# Minibinder mutants against bacterial undecaprenyl-diphosphate phosphatase

Target, undecaprenyl-diphosphate phosphatase: MDFLRRRWRRLLLAFAGLLLPLWGFGELADEVREAEAFPFDAPLLQFARAIARDGFDRAFLLFSQLGYQWGVVPFDALLVLALAALRKLREGLFAGIAIIGSALLNLGAKQLFARARPSLWESIAPESTFSFPSGHAMGSITLALVLALLAWHTRWRWWVAAPMAAFVAMVGLSRVYLGVHYPSDILAGWAAASAWTVAAYLLVFPHGQRPWRGR

Starting binder: KEEFLILLKLTKFLEKKFDKIFKKMKKKVGGKNKKNLKIFYKIFKFLQYIFYKVLKEEEEEEEK

Structure prediction before any mutation:
């Protein structure tokens, strides 16, 4: 009678973080594959253009850089190196699988779907690669989930999860603001990276095993 | 036990929906992209397998 009440935590993580995002990515990918317009993509891009100004330009450029080359990518490297240096090998394995796998999935998916980027206006930070799914979205949420899952059974869980959630949101918004991604690219990136990262966690820490419990 | 069967039924329903989406995508790709789509499908099925694996783990822990 109390199966869910006793077992709900890992089941919720697996359902909300793996299964539901995996299905959501499939739905988004199906629509992109058929070149169907999402009703929210153009209106949200046009809204971002309508509010554009110098202060917002600088702020969103900063978040875009932090979400990739000047934040997430260097921090990923430092995180994996720090875990290895501290001899936290299972935690490092989880982080490495999540980070590397997410990057490889993004590269493969971009080539498979070959979605052209938005061209509604000339971006101040143009991109030349395929649009779907967003690499910034995948990279930022992968790091956020790695950190949140590693911190989840500590008293610091919300001090990690809440700021990282805000960061992920701001990175995603920055890509739409800059006119280089559709909102649907961001949603798909979050879904794919969430499914992959949560699957990596559940695989590396089976049977309710927790980070930091030895080796 | 009843709750576990409901979750299993839901996951099988979603699995069937995804297989339909994949079949639709498969009809529209050709050549090089067909190989990439097959790899993508295998990854999706592996991720679905991990969900089933977690269901089994929790059922086993409940029986202890």
């Amino acid at each position: 009678m109390d199966f869910l009440r006793r077992r709900w935590r890992r089941l919720l993580l697996a359902f909300a973080g793996l299964l539901l995002p995996l299905w959501g990515f499939g739905e988004l990918a199906d629509e992109v594959r058929e070149a169907e317009a999402f009703p929210f993509d153009a209106p949200l891009l046009q809204f971002a253009r309508a509010i554009a100004r110098d202060g917002f330009d600088r702020a969103f450029l900063l978040f875009s850089q932090l979400g990739y080359q000047w934040g997430v990518v260097p921090f990923d490297a430092l995180l994996v190196l720090a875990l290895a240096a501290l001899r936290k090998l299972r935690e490092g394995l989880f982080a490495g699988i999540a980070i590397i796998g997410s990057a490889l999935l993004n590269l493969g998916a971009k080539q498979l779907f070959a979605r052209a980027r938005p061209s509604l206006w000339e971006s101040i930070a143009p991109e030349s690669t395929f649009s779907f799914p967003s690499g910034h979205a995948m990279g930022s949420i992968t790091l956020a989930l790695v950190l949140a899952l590693l911190a989840w059974h500590t008293r610091w869980r919300w001090w990690v999860a809440a700021p990282m959630a805000a960061f992920v949101a701001m990175v995603g918004l920055s890509r739409v603001y800059l006119g280089v991604h559709y909102p649907s690219d961001i949603l798909a990136g979050w879904a794919a990276a969430s499914a992959w990262t949560v699957a990596a966690y559940l695989l590396v820490f089976p049977h309710g095993q927790r980070p930091w419990r030895g080796r | 036990k009843e709750e576990f069967l409901i979750l299993l039924k839901l996951t099988k329903f979603l699995e069937k929906k995804f297989d339909k989406i994949f079949k639709k995508m498969k009809k529209k790709v050709g050549g090089k992209n067909k190989k990439n789509l097959k790899i993508f499908y295998k990854i999706f099925k592996f991720l679905q397998y991990i969900f089933y694996k977690v269901l089994k783990e929790e059922e086993e822990e409940e029986e202890k």

All structures and binding effects were computed, and none was tested experimentally.

## 1. Binder positions 14, 36 and 59

Together, p.Leu14Gln, p.Asn36Ile and p.Glu59Tyr were expected to help, and this mutant became the running best. In the binder's first helix, Gln14 kept leucine's contacts with target Leu19 and Trp23, reached Leu22 and hydrogen-bonded to the Leu19 backbone. In the second helix, Ile36 newly engaged target Gly108, Gln111 and Leu112, while Tyr59 settled against target Phe3. Added nonpolar contact may have contributed, but no mutation was tested alone.

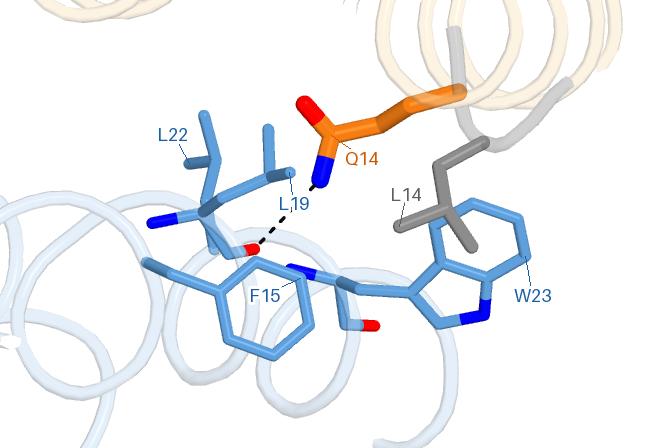
Binder p.Leu14Gln (old side chain gray, new orange) beside target Phe15, Leu19, Leu22 and Trp23 (blue). Here and below, any dashes link polar atoms that lie close in one sampled model; the description keeps to bonds found in a majority of the models.

## 2. Binder position 54

The mutation p.Val54Pro was expected to hurt greatly. Valine had rested against target Arg10, Ala14 and Leu202, whereas proline made no stable contact. Lacking a backbone amide hydrogen, proline probably also disturbed the second helix.

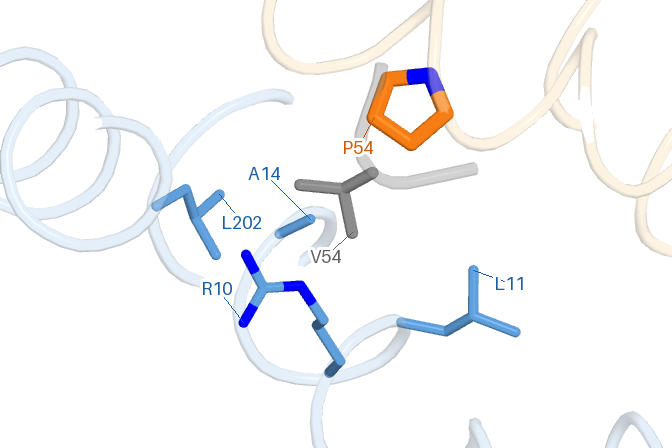
Binder p.Val54Pro with target Arg10, Leu11, Ala14 and Leu202.

## 3. Binder positions 3 and 25

Combining p.Glu3Lys with p.Met25Glu was expected to hurt. Lys3 lost glutamate's backbone hydrogen bonds to target Phe3 and Leu4. Glu25 formed a salt bridge with target Arg33 but gave up methionine's contacts with Leu112 and Phe113. The new charge pair apparently could not offset these losses.

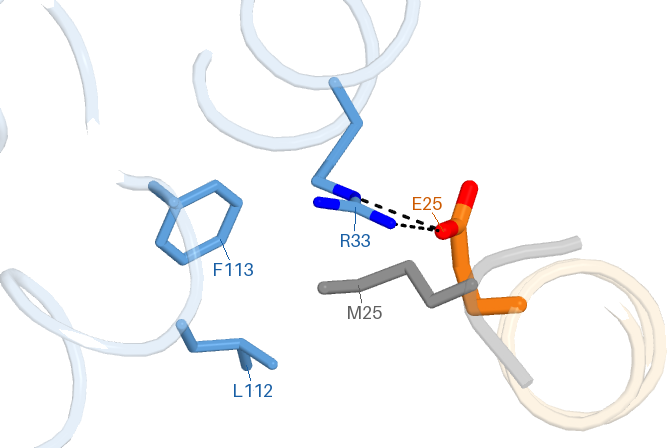
Binder p.Met25Glu with target Arg33, Leu112 and Phe113.

## 4. Binder positions 14 and 18

Two first-helix tyrosines, p.Gln14Tyr and p.Phe18Tyr, were expected to hurt. Tyr14 retained only target Trp23, losing Leu19 and Leu22. Tyr18 gained hydrogen bonds to target Glu27 and the Trp23 backbone but also left Leu22, suggesting that covering these leucines mattered more than the added polar bonds.

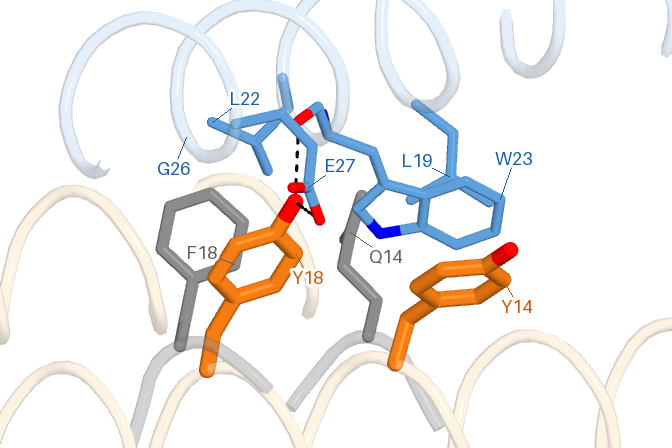
Binder p.Phe18Tyr and p.Gln14Tyr with target Leu19, Leu22, Trp23, Gly26 and Glu27.

## 5. Binder positions 25, 51 and 55

Little change was expected from p.Met25Phe, p.Phe51Tyr and p.Leu55Val, which were not retained. Phe25 preserved methionine's contacts, Tyr51 added target Leu18 to Ala14, Phe15 and Leu19, and Val55 exchanged target Phe3 for Leu11. Each side chain still offered a nonpolar surface, which may explain the tolerance.

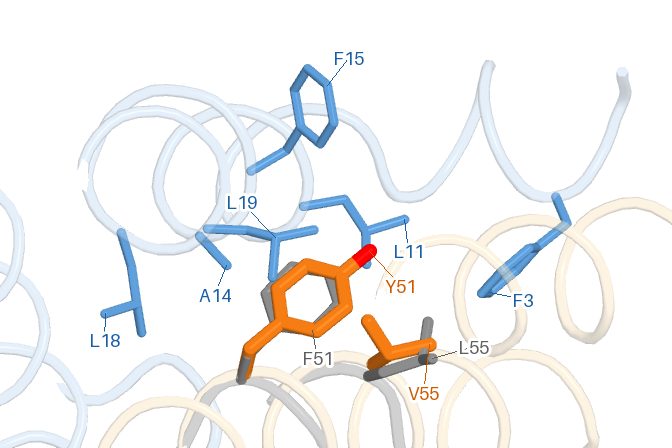
Binder p.Phe51Tyr and p.Leu55Val with target Phe3, Leu11, Ala14, Phe15, Leu18 and Leu19.

## 6. Binder position 62

Shortening an acidic side chain through p.Glu62Asp was expected to help, and the mutation joined the running best. Like glutamate, aspartate formed a salt bridge with target Arg6 and lay against Phe3 and Arg7. Binder Phe4 gained contact with target Phe3, but the contacts offered no clear explanation.

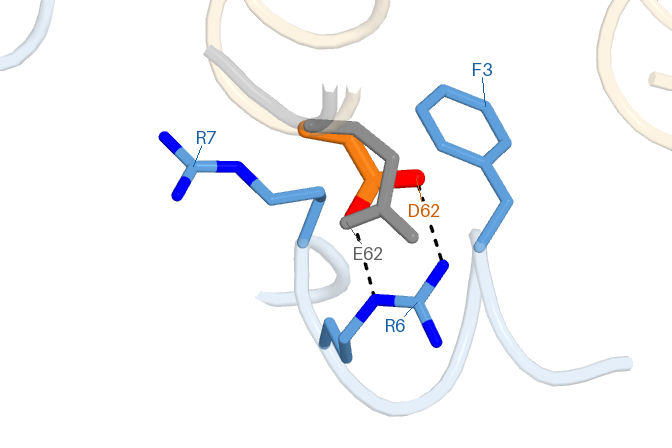
Binder p.Glu62Asp with target Phe3, Arg6 and Arg7.

## 7. Binder positions 40, 57 and 58

The mutant carrying p.Phe40Met, p.Glu57Asp and p.Glu58Ile was expected to hurt binding severely. Asp57 lost the salt bridge to target Arg10 and the hydrogen bond to the His207 backbone, while Ile58 could not form salt bridges with Arg7 and Arg10. Met40 traded target Gly108 for Leu112. The lost charge pairs were a plausible cause, although binder Glu61 took up both arginines.

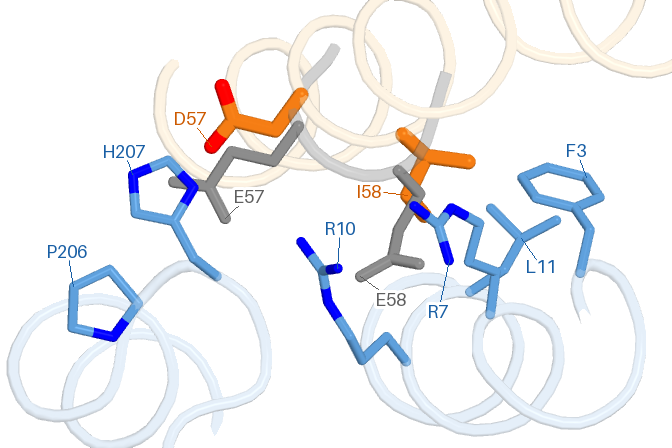
Binder p.Glu58Ile and p.Glu57Asp with target Arg7, Arg10, Leu11 and His207.

## 8. Binder positions 58 and 61

The pair p.Glu58Gln and p.Glu61Tyr was expected to hurt. Glutamine resembled glutamate in shape but, being neutral, lost the salt bridges to target Arg7 and Arg10. Tyr61 only grazed Arg7, against which glutamate had rested. This again suggested a need for negative charge here.

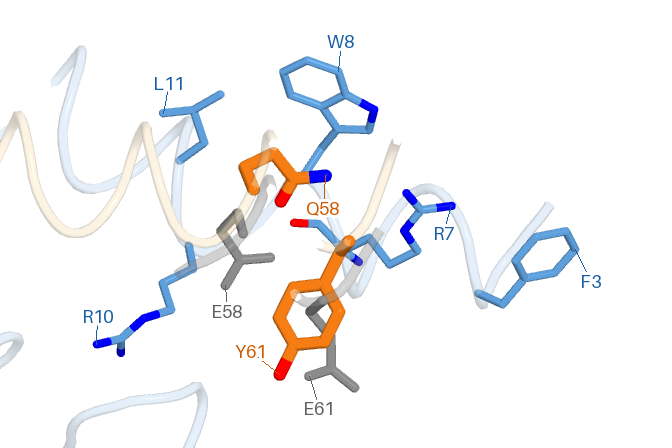
Binder p.Glu58Gln and p.Glu61Tyr with target Phe3, Arg7, Arg10 and Leu11.

## 9. Binder positions 3, 10 and 47

Introducing p.Glu3Arg, p.Leu10Val and p.Leu47Pro was expected to hurt greatly. The complex could not be modelled reliably, so the new contacts were unknown. Previously, Glu3 had bonded to the target's N-terminal backbone, Leu10 had been peripheral, and Leu47 had lain against target Leu18, Leu22 and Trp196. A mid-helix proline was a likely, though unproven, cause.

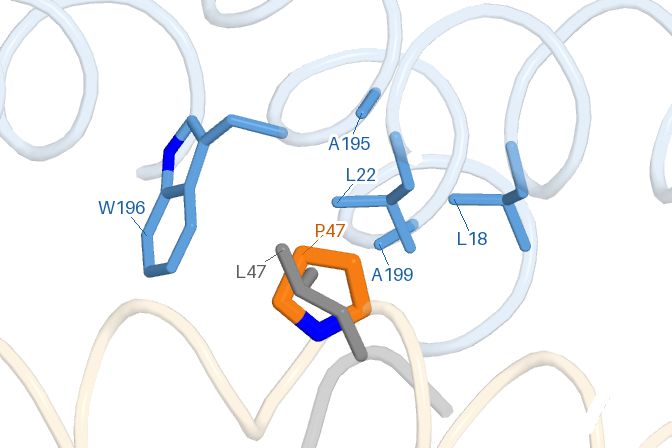
Binder p.Leu47Pro with target Leu18, Leu22 and Trp196.

## 10. Binder positions 7, 48 and 51

Jointly, p.Leu7Phe, p.Gln48Val and p.Phe51Asp were expected to hurt substantially. Phe7 gained packing against target Leu4 and Phe15, and position 48 remained marginal. Asp51 merely brushed target Ala14, Phe15 and Leu19, which phenylalanine had covered. A small, charged side chain probably suited this hydrophobic patch poorly.

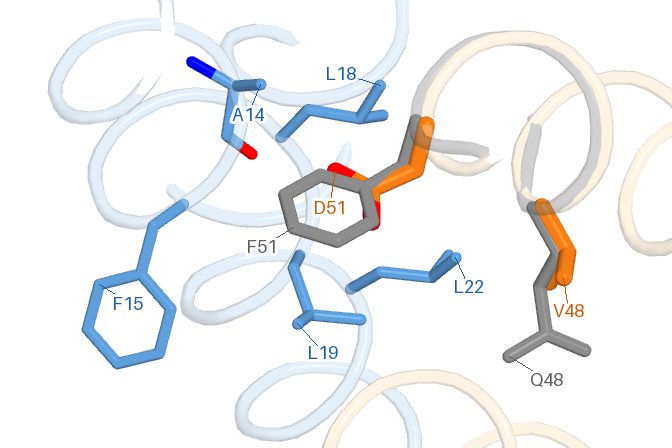
Binder p.Phe51Asp and p.Gln48Val with target Ala14, Phe15, Leu18, Leu19 and Leu22.

## 11. Binder position 40

Alone, p.Phe40Leu was expected to make little difference and was not kept. Phenylalanine had lain across target Leu105, Gly108 and Ala109, which leucine only skimmed. The ring therefore seemed dispensable when another hydrophobic residue replaced it.

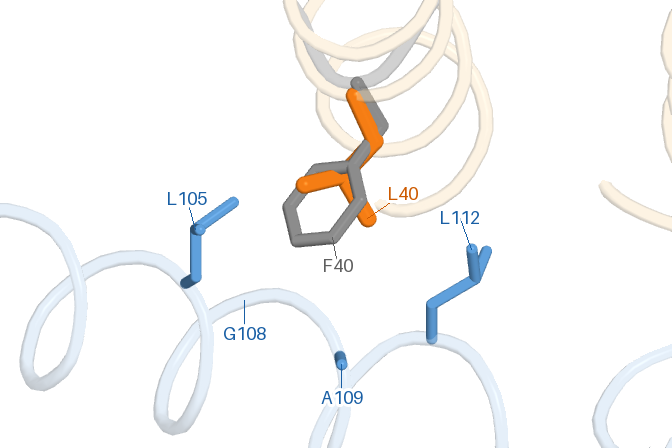
Binder p.Phe40Leu with target Leu105, Gly108, Ala109 and Leu112.

## 12. Binder position 36

The substitution p.Ile36Phe was expected to hurt. Contact shifted from target Gly108 to Gln111, and binder Met25 lost target Leu112. Glycine lets a neighboring helix approach closely, and the larger ring may have fitted that space less well.

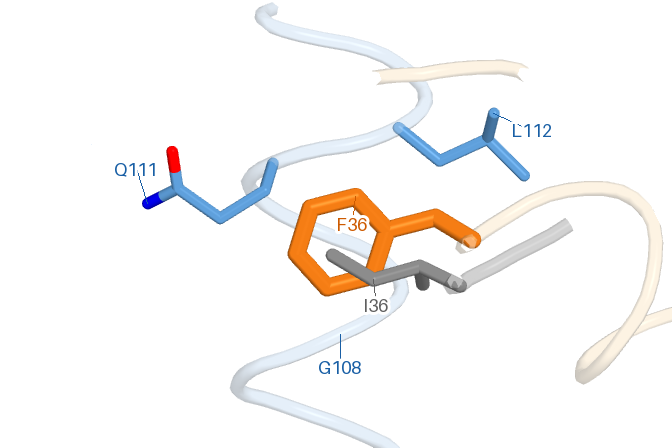
Binder p.Ile36Phe with target Gly108, Gln111 and Leu112.

## 13. Binder positions 25 and 43

Pairing p.Met25Lys with p.Ile43Pro was expected to hurt severely. Lys25 left target Arg33, Leu112 and Phe113 for salt bridges with Asp30 and Glu34. Pro43 lost isoleucine's contacts with target Leu105 and Trp196. Both lost hydrophobic packing and helix distortion could have contributed.

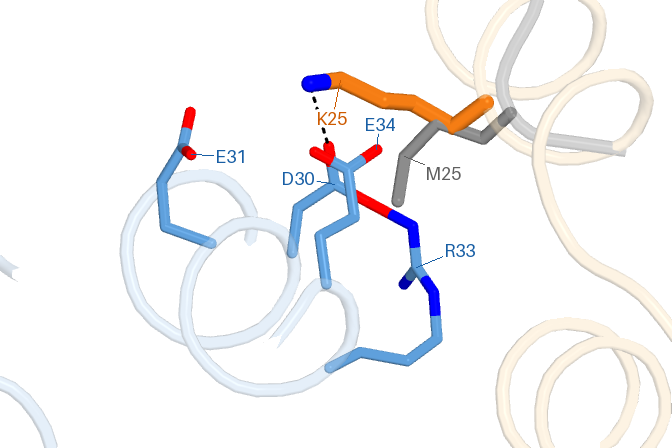
Binder p.Met25Lys, with the old binder superposed on the new pose, beside target Asp30, Arg33 and Glu34.

## 14. Binder positions 40, 51 and 62

The combination of p.Phe40Tyr, p.Phe51Asp and p.Asp62Glu was expected to hurt. Tyr40 added hydrogen bonds to the target backbone at Leu104, Leu105, Gly108 and Ala109. Asp51 stayed against hydrophobic target residues but lost Phe15, probably again a poor setting for a charge. Glu62 kept its salt bridge to target Arg6 but reversed an earlier favorable mutation.

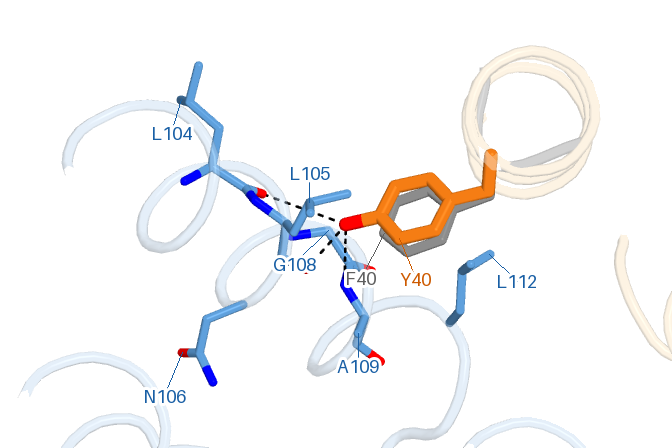
Binder p.Phe40Tyr with target Leu104, Leu105, Gly108, Ala109 and Leu112.

## 15. Binder positions 4 and 61

With p.Phe4Tyr and p.Glu61Asp, the expected effect was neutral, and the running best stood. Tyr4 preserved contact with target Phe3. Asp61 replaced simple packing on target Arg7 with a salt bridge and hydrogen-bonded to His207. Losses elsewhere, including binder Gln14's hold on target Leu19, may have cancelled any gain.

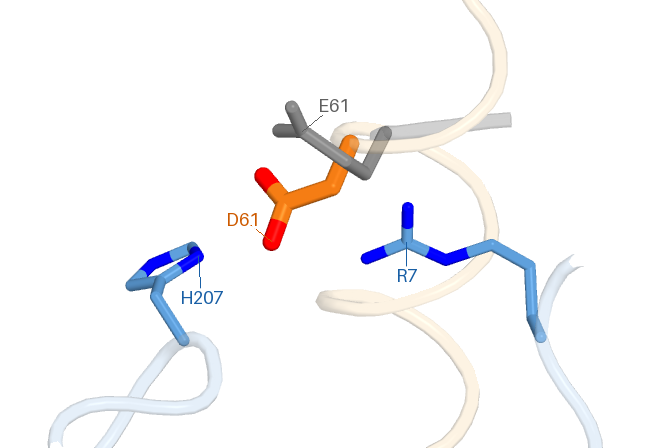
Binder p.Glu61Asp with target Arg7 and His207.

## 16. Binder positions 1 and 33

The mutations p.Lys1Ser and p.Asn33Gln were expected to help and were carried forward. Position 1 went from no stable contact to slight contact with target Phe3. Where binder Asn33 had only approached target Gln111 and Leu112, the longer glutamine hydrogen-bonded to their backbones and rested on Leu112. This reach was a plausible, though not isolated, source of the gain.

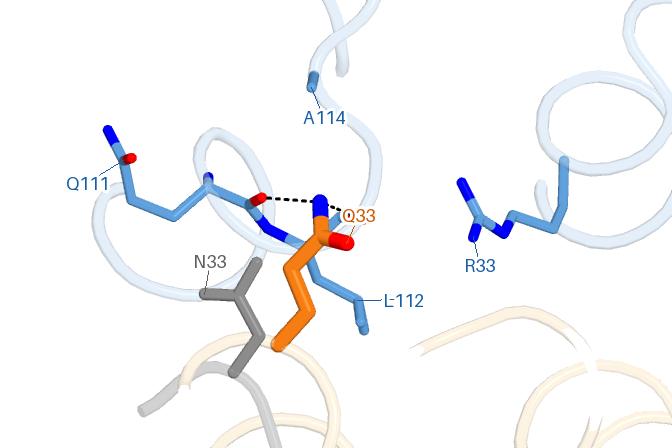
Binder p.Asn33Gln with target Arg33, Gln111, Leu112 and Ala114.

## Final design and target preferences

Mutant 16 was the best overall, combining p.Lys1Ser, p.Leu14Gln, p.Asn33Gln, p.Asn36Ile, p.Glu59Tyr and p.Glu62Asp. Its interface was modelled with confidence, and it ranked far above the starting binder in predicted binding.

Final binder: SEEFLILLKLTKFQEKKFDKIFKKMKKKVGGKQKKILKIFYKIFKFLQYIFYKVLKEEYEEDEK

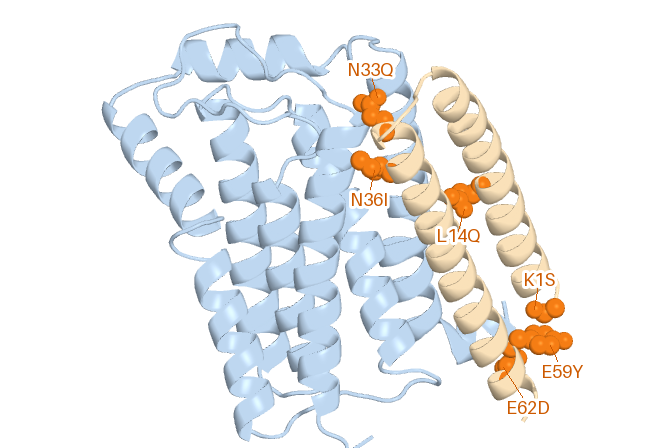
The final complex, with the target pale blue, the binder pale orange and side chains differing from the start as orange spheres.

The predictions favored a hydrophobic binder face, with Ile43, Leu47, Ile50, Phe51 and Val54 covering the target surface around Ala14, Leu18, Leu22, Trp196 and Leu202. Near target Gly108 and Leu112, they favored a nonpolar residue at binder position 25, isoleucine over phenylalanine at 36, and phenylalanine or leucine at 40.

Around that core, the preferred designs placed binder Glu57, Glu58 and Asp62 against target Arg6, Arg7 and Arg10, while Glu3 and Gln33 bonded to the target backbone. Binder Gln14 and Phe18 lay along the target stretch from Leu19 to Gly26.

Changes to avoid, mostly inferred from combined mutations, were proline in the second helix, charge at positions 25 or 51, a basic residue at 3, and loss of the acid at 58. Extra hydrogen bonds or salt bridges did not improve predicted binding when they came at the expense of hydrophobic contact.